Target, a four helix bundle protein from Gemmatimonadota: MADFKKLRVWKKAHALALNADRVAASIRNAAHKPLRSQLNRAAMSIPTNIVEGRGKRTDRDFARYLGYALGSACELEYHIIVAHDVGAIPEPDFDALMRQVVDIKRMLHGLIDRLSEQ

Starting minibinder: MSEEEKMLEKNKEANREFAKTLSPEEFAQFSKLVLELFEYYGVEPNSVAGKMKKNWLELEKEFKQ

A model of the two together, with the target as the first chain:
């Protein structure tokens, strides 16, 4: 079985993608439709890059894909902030998504650092 | 193809490639975790998450054969 810590970050990223989809679906204003698409795309990219990197042969390649996942998390964070600033999502959804993405960024940083020490 | 559709295809392919590295027992455990998360959030069929679930169910069929 793969390293449980590596699966843990994937599990959290998958949960974030599902929560982001729920929040994006609540955006009803047609002018904000691009925000729905951007939230979903960035959020789904996080677990996708984690699992793609998990299939690589070397820790160096895995760390590279975790870097891609981290970039997607930063992108999602930006879209969450914009969605909140324009009034597209309510405060509780903003707070929950921000906590999730910040936690995932911290976990990805830690995992990348550990893989680089090997 | 839209950006969402492209990402959905990338996600499905990444999951397929990972699943190929798993034993049947490991795949069953992983699939159970994946499906439990979909159930917890209660996804709509036509949403991005609903399409992710549909794609996972198709993969599960592939690996049971």
């Amino acid at each position: 079985m793969a390293d449980f810590k590596k699966l843990r970050v994937w599990k959290k990223a998958h949960a974030l993608a599902l929560n982001a989809d729920r929040v994006a679906a609540s955006i009803r204003n047609a002018a904000h439709k691009p925000l729905r698409s951007q939230l979903n795309r960035a959020a789904m990219s996080i677990p996708t890059n984690i699992v793609e990197g998990r299939g690589k042969r070397t820790d160096r390649d895995f760390a590279r894909y975790l870097g891609y996942a981290l970039g997607s998390a930063c992108e999602l964070e930006y879209h969450i902030i914009v969605a909140h600033d324009v009034g597209a999502i309510p405060e509780p959804d903003f707070d929950a998504l921000m906590r999730q993405v910040v936690d995932i960024k911290r976990m990805l940083h830690g995992l990348i650092d550990r893989l680089s020490e090997q | 193809m839209s950006e969402e559709e492209k990402m959905l295809e990338k996600n499905k392919e990444a999951n397929r490639e990972f699943a190929k590295t798993l034993s049947p027992e490991e795949f069953a455990q992983f699939s159970k975790l994946v499906l439990e998360l979909f159930e917890y959030y209660g996804v709509e069929p036509n949403s991005v998450a609903g399409k992710m679930k549909k794609n996972w169910l198709e993969l599960e069929k592939e690996f049971k054969q």

All structures and binding outcomes here were computed, and none were measured.

## Trial 1

Predicted affinity for N11H was compromised. In the binder's first helix, Asn11 had rested against target Met44 and Thr48 and hydrogen-bonded to the latter. The variant could not be placed reliably, so loss of that bond in this background was only a possible explanation. The starting design remained the parent.

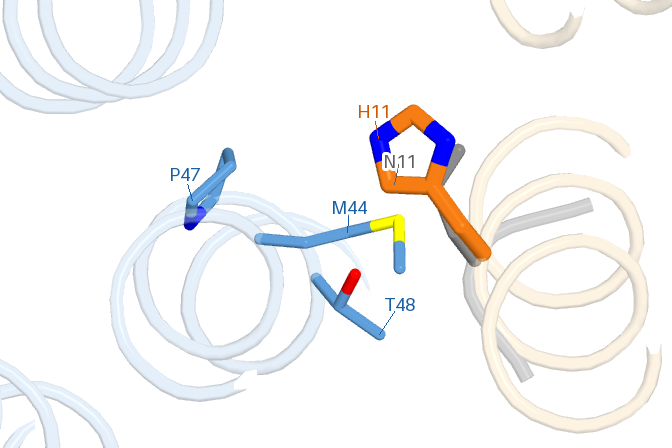
N11H near target Met44, Pro47 and Thr48, with the old side chain gray, the new one orange and target residues blue. Each close-up shows one of several predicted models, with close polar atoms joined by dashes; the text goes by what most predictions agree on, which may be fewer bonds.

## Trial 2

As a result of F18W+A49R, much of the predicted affinity was lost. Binder Phe18, in helix 1, had lain against target Val51 and Arg54, while binder Ala49, in helix 3, had hydrogen-bonded through its backbone to target Asp21. Both replacements were larger and may have crowded these sites, but no dependable pose emerged to implicate either. Neither was kept.

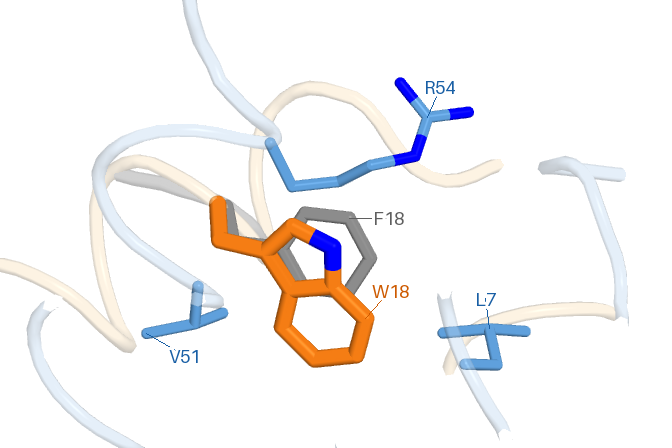
F18W laid onto the parent's pose, with target Leu7, Val51 and Arg54.

## Trial 3

Under N11L, modelled binding was worse. Leucine could in principle suit target Met44, but its side chain could not reproduce the hydrogen bond from binder Asn11 to target Thr48. The binding mode was again uncertain, and the parent kept its asparagine.

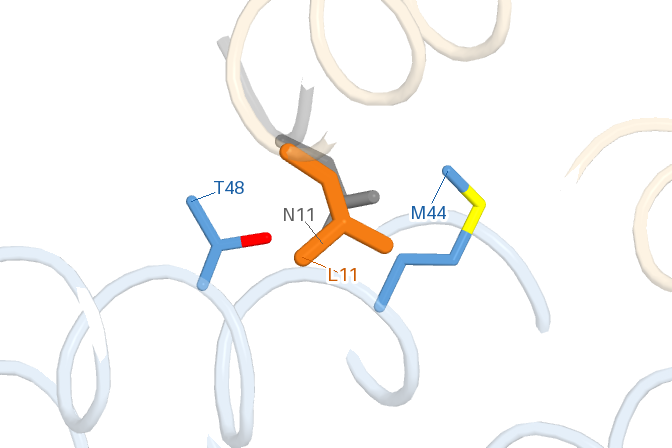
N11L beside target Met44 and Thr48.

## Trial 4

Introducing V34E sharply lowered the binder's predicted affinity. Val34, in binder helix 2, had leaned on target Trp10. A longer, charged side chain would probably be costly to bury against that indole ring, although there was no trustworthy pose to confirm this. The mutation was dropped.

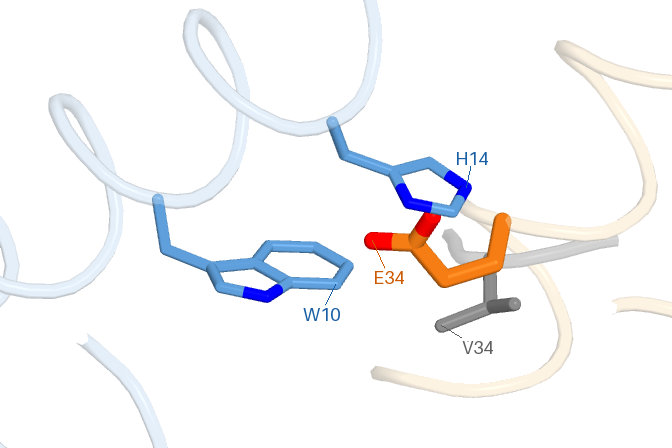
V34E superimposed on the parent's pose, near target Trp10 and His14.

## Trial 5

For L37S+S47H, computed affinity was essentially unaltered. In binder helix 2, Leu37 had touched target Lys11 and His14, whereas serine hydrogen-bonded to His14. In the binder loop before helix 3, Ser47 gave up its hydrogen bond to target Asp21, and histidine met target Ala25 instead. The changes may have cancelled, or each may have mattered little. The parent was unchanged.

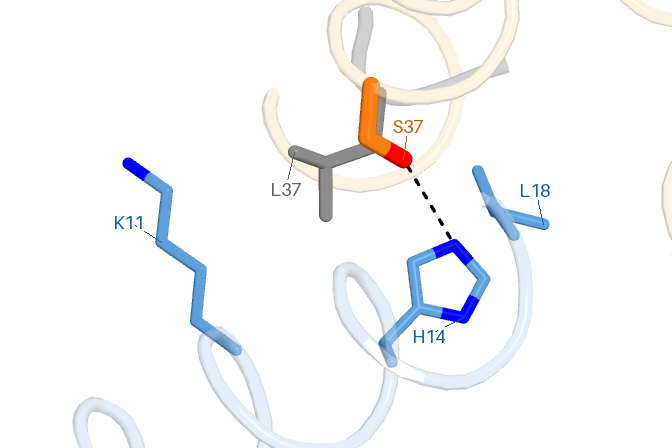
L37S among target Lys11, His14 and Leu18.

## Trial 6

With L33I+L37T, predicted affinity was gained. Both positions lay in binder helix 2. Leu33 had only grazed target Lys11, but isoleucine settled against it and reached target Phe4. Threonine at binder position 37 kept the contact with target His14 and traded Lys11 for Ala15 and Leu18. These beta-branched side chains seemed to fit the target helix more closely, though their contributions could not be separated. This variant became the parent.

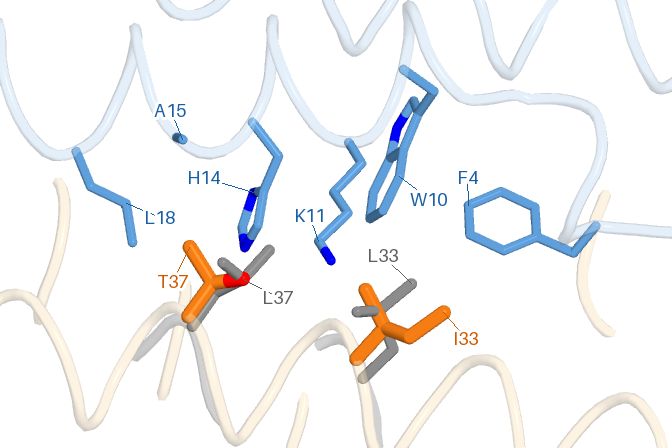
L33I+L37T facing target Phe4, Trp10, Lys11, His14, Ala15 and Leu18.

## Trial 7

Under F18V+I33W, binding was predicted to be far worse. Binder Phe18 had spanned target Leu7, Val51 and Arg54, of which valine reached only Val51. Tryptophan at binder position 33 exchanged target Phe4 for His14 while staying on Lys11.

Elsewhere, binder Thr21 gained a hydrogen bond to target Arg54, but binder Met7, Asn11 and Thr37 lost contact with target Ser45, Thr48 and Leu18, respectively. Removing bulk at one site and adding it at another may have shifted the whole binder. The pair was discarded.

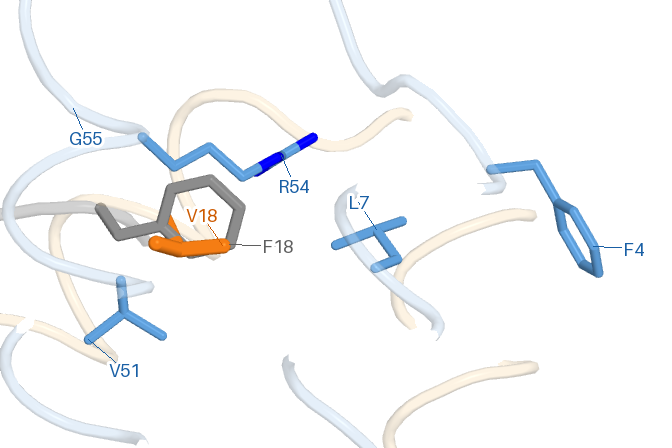
F18V with target Phe4, Leu7, Val51, Arg54 and Gly55.

## Trial 8

Introducing A14E greatly reduced the expected affinity. Ala14, in binder helix 1, had sat directly against target Glu52. Glutamate there would bring both extra bulk and a like charge, so crowding and repulsion were plausible causes, though the complex could not be modelled with confidence. Alanine stayed.

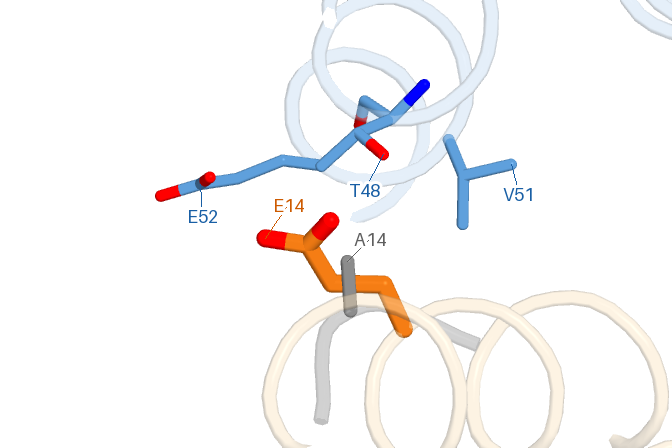
A14E near target Thr48, Val51 and Glu52.

## Trial 9

Predicted affinity for S47N was about the same as the parent's. The hydrogen bond from binder Ser47 to target Asp21 disappeared, and asparagine merely brushed target Asp21 and Ala25. Together with trial 5, this suggested that the loop's side-chain bond contributed little, perhaps because water could replace it. The mutation was not carried forward.

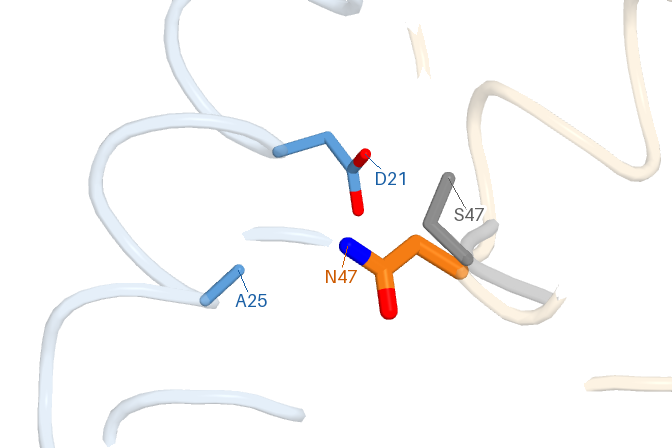
S47N beside target Asp21 and Ala25.

## Trial 10

As a result of E4Q+V48F, modelled affinity declined. Glu4, near the binder's N terminus, had made only glancing contacts, and glutamine just skimmed target Asn40. At the start of binder helix 3, phenylalanine kept Val48's contacts with target Asn40 and Met44, but the backbone hydrogen bond to target Asp21 was gone. The ring may have displaced the helix end, although the removed charge could also have mattered. The parent stood.

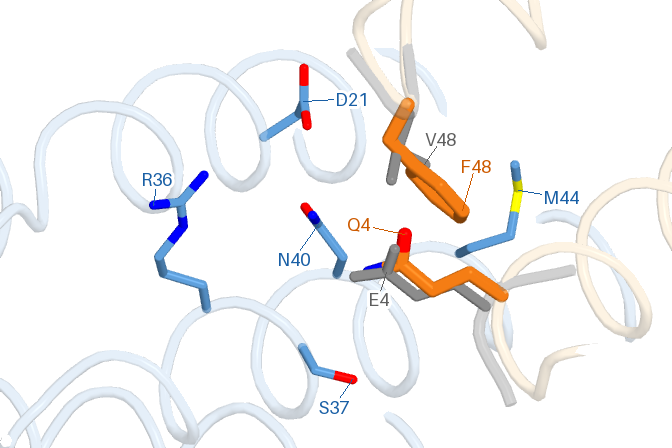
E4Q+V48F with target Asp21, Arg36, Ser37, Asn40 and Met44.

## Trial 11

Under E26W+Y41L, computed binding was much worse. The mutations lay at opposite ends of binder helix 2. Glu26 had touched target Ala2, while tryptophan turned to target Leu7. Leucine at binder position 41 retained tyrosine's partners, target Ala15, Leu18 and Asn19, but nearby binder Thr37 lost Leu18. These modest changes did not readily explain so large a drop. Both mutations were set aside.

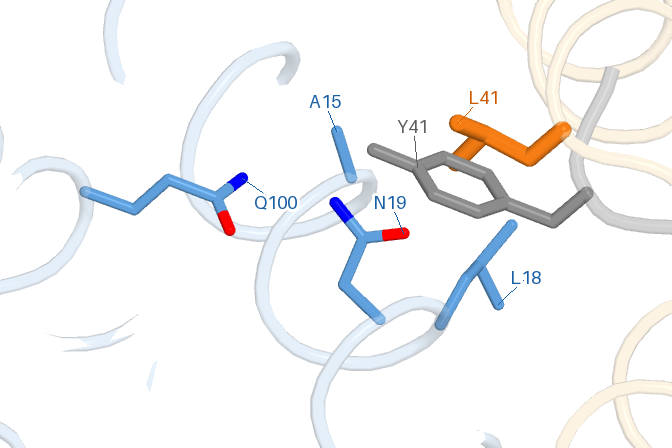
Y41L against target Ala15, Leu18, Asn19 and Gln100.

## Trial 12

Introducing M52E strongly lowered predicted affinity. Met52, in binder helix 3, had made a nonpolar contact with target Met44. A carboxylate would likely lose its water there without finding a compensating partner, but the variant's placement was too uncertain to check. Methionine was retained.

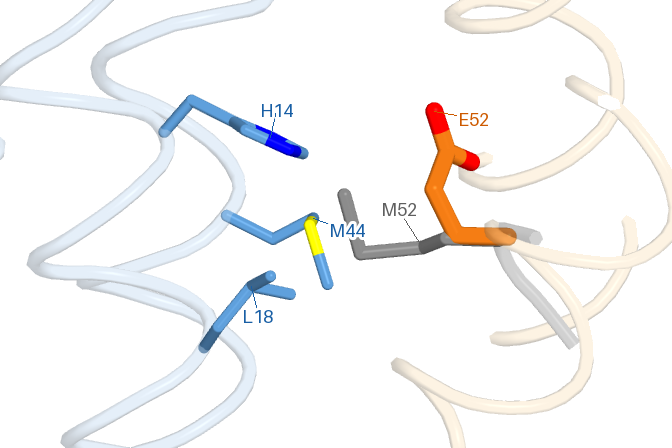
M52E near target His14, Leu18 and Met44.

## Trial 13

For F38L+Y41S, expected affinity was severely compromised. In binder helix 2, Phe38 had covered target His14 and Leu18, and Tyr41 had covered target Ala15, Leu18 and Asn19. Removing both rings probably left the patch around Leu18 poorly filled. No reliable complex was obtained, the two effects could not be separated, and the parent was kept.

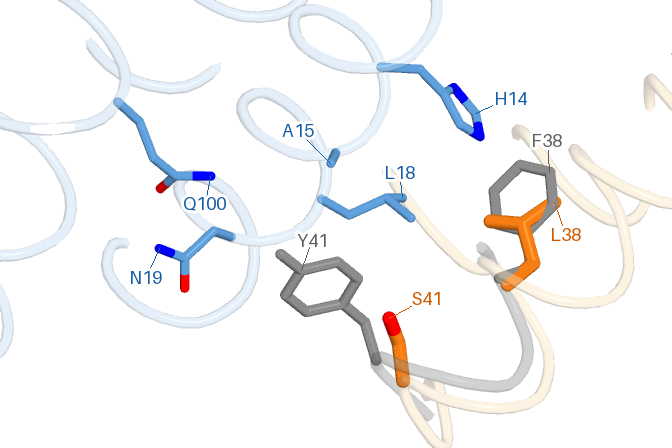
F38L+Y41S with target His14, Ala15, Leu18, Asn19 and Gln100.

## Trial 14

As a result of V34A, predicted affinity rose substantially. Binder Val34 had touched only target Trp10. Alanine kept that contact, added target His14 and hydrogen-bonded to it through the backbone. Binder Ile33 and Trp56 also reached target Trp10, while binder Asn11 lost target Met44.

The smaller side chain apparently let helix 2 draw closer to the target's rings, which also fitted the decline seen with glutamate. This variant became the parent.

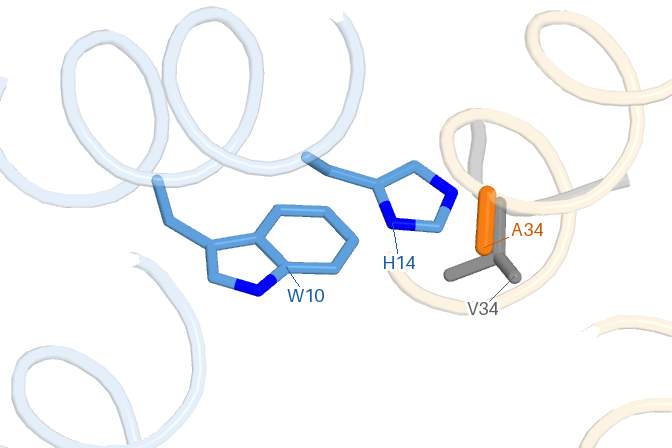
V34A against target Trp10 and His14.

## Trial 15

Under K10Q+A34I, modelled binding was far worse. In binder helix 1, lysine and glutamine at position 10 both only grazed target Thr48. Isoleucine at binder position 34 still touched target Trp10 but lost the contact and backbone hydrogen bond with His14. Binder Trp56 also left target Trp10, and binder Glu4 left target Ser37. This largely reversed the contacts gained in trial 14, making bulk at position 34 the likelier cause, though K10Q was not tested alone. Neither was adopted.

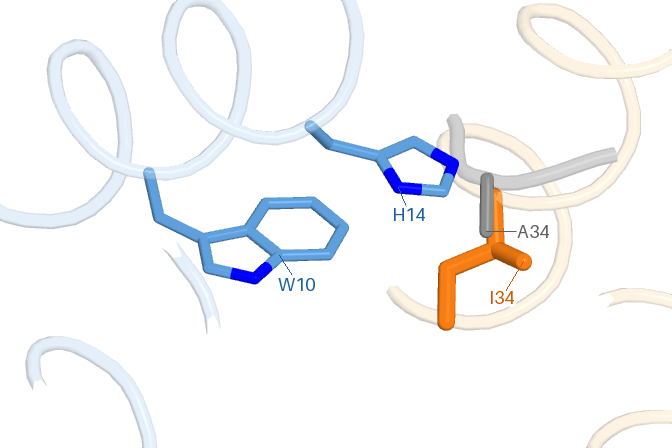
A34I beside target Trp10 and His14.

## Trial 16

Introducing F30M+V48I lowered the predicted affinity. Phe30, in binder helix 2, had bridged target Trp10 and Val51, whereas methionine touched Trp10 and Phe4. Isoleucine at binder position 48 met the same target residues as valine, Asn40 and Met44. Losing the aromatic bridge between target helices may have been costly, but the isoleucine could not be excluded. The parent remained.

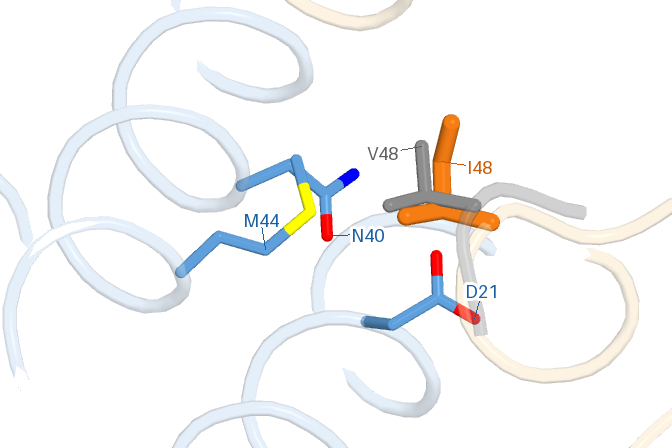
V48I near target Asp21, Asn40 and Met44.

## Trial 17

Computed affinity for N11H+N15I was improved. In binder helix 1, histidine gave up Asn11's hydrogen bond to target Thr48 but lay against both Thr48 and Met44. One turn along, isoleucine made a nonpolar contact with target Val51, which binder Asn15 had scarcely reached. Binder Phe30 gained target Leu7, while binder Glu4 and Met7 lost target Ser37 and Ser45, respectively.

N11H alone had lowered predicted affinity in trial 1, so the gain may have come from Ile15, from the pairing, or from the altered helix 2 in this parent. Both mutations were carried forward.

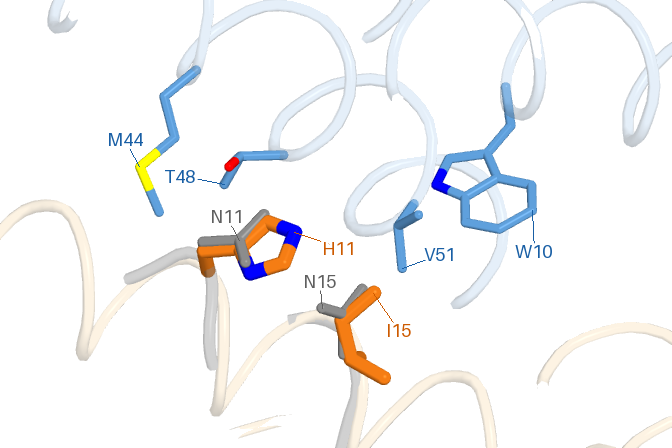
N11H+N15I with target Trp10, Met44, Thr48 and Val51.

## Trial 18

With I15Y+V48I, a large share of the predicted affinity was lost. Tyrosine at binder position 15 kept target Val51 and added a contact and hydrogen bond with target Trp10. Isoleucine at binder position 48 added target Met44 to Asn40. However, binder Lys10 and His11 both left target Thr48, and binder Glu26 lost its hydrogen bond to the backbone of target Met1. The larger ring may have wedged helix 1 away, although V48I had also accompanied a decline in trial 16. The pair was not kept.

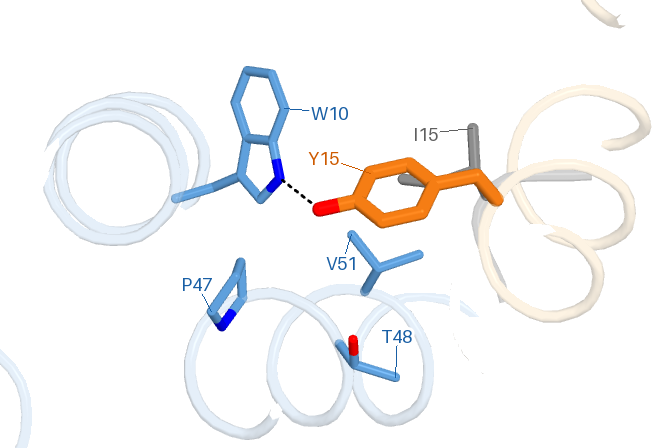
I15Y among target Trp10, Pro47, Thr48 and Val51.

## Final design

The best design came from trial 17 and carried N11H+N15I+L33I+V34A+L37T. Its interface was modelled with confidence, and its predicted binding was far better than the starting design's.

Final sequence: MSEEEKMLEKHKEAIREFAKTLSPEEFAQFSKIALETFEYYGVEPNSVAGKMKKNWLELEKEFKQ

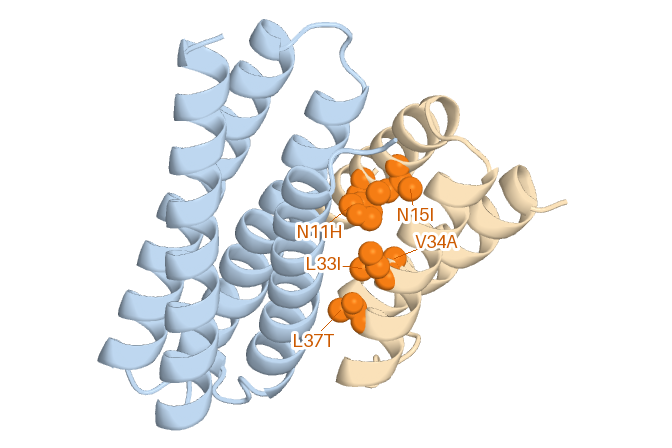
The final complex, with the target pale blue, the binder pale orange and side chains that differ from the start as orange spheres.

## What the predictions favor

The predictions favor a close fit of binder helix 2 along target Trp10, His14 and Leu18. The clearest preference is for a small side chain, alanine, at binder position 34, allowing a backbone hydrogen bond to target His14. Around it, the preferred binder has beta-branched Ile33 and Thr37 and aromatic Phe30, Phe38 and Tyr41, although these were only tested in paired mutations.

In binder helix 1, the predictions favor small Ala14 opposite target Glu52, Phe18 against target Val51 and Arg54, and a medium-sized nonpolar Ile15 on Val51. Binder His11, facing target Met44 and Thr48, is supported only alongside Ile15 and the revised helix 2. In helix 3, they favor nonpolar Met52 against target Leu18 and Met44, with compact Val48 and Ala49 near target Asn40 and Asp21. Binder loop position 47 appears tolerant.

The changes to avoid are glutamate at binder positions 14, 34 or 52, extra bulk at 34 and, less certainly, larger side chains at 15 or 48 and removal of the aromatic rings. An added contact or hydrogen bond is not enough to raise predicted affinity when neighboring residues lose their fit.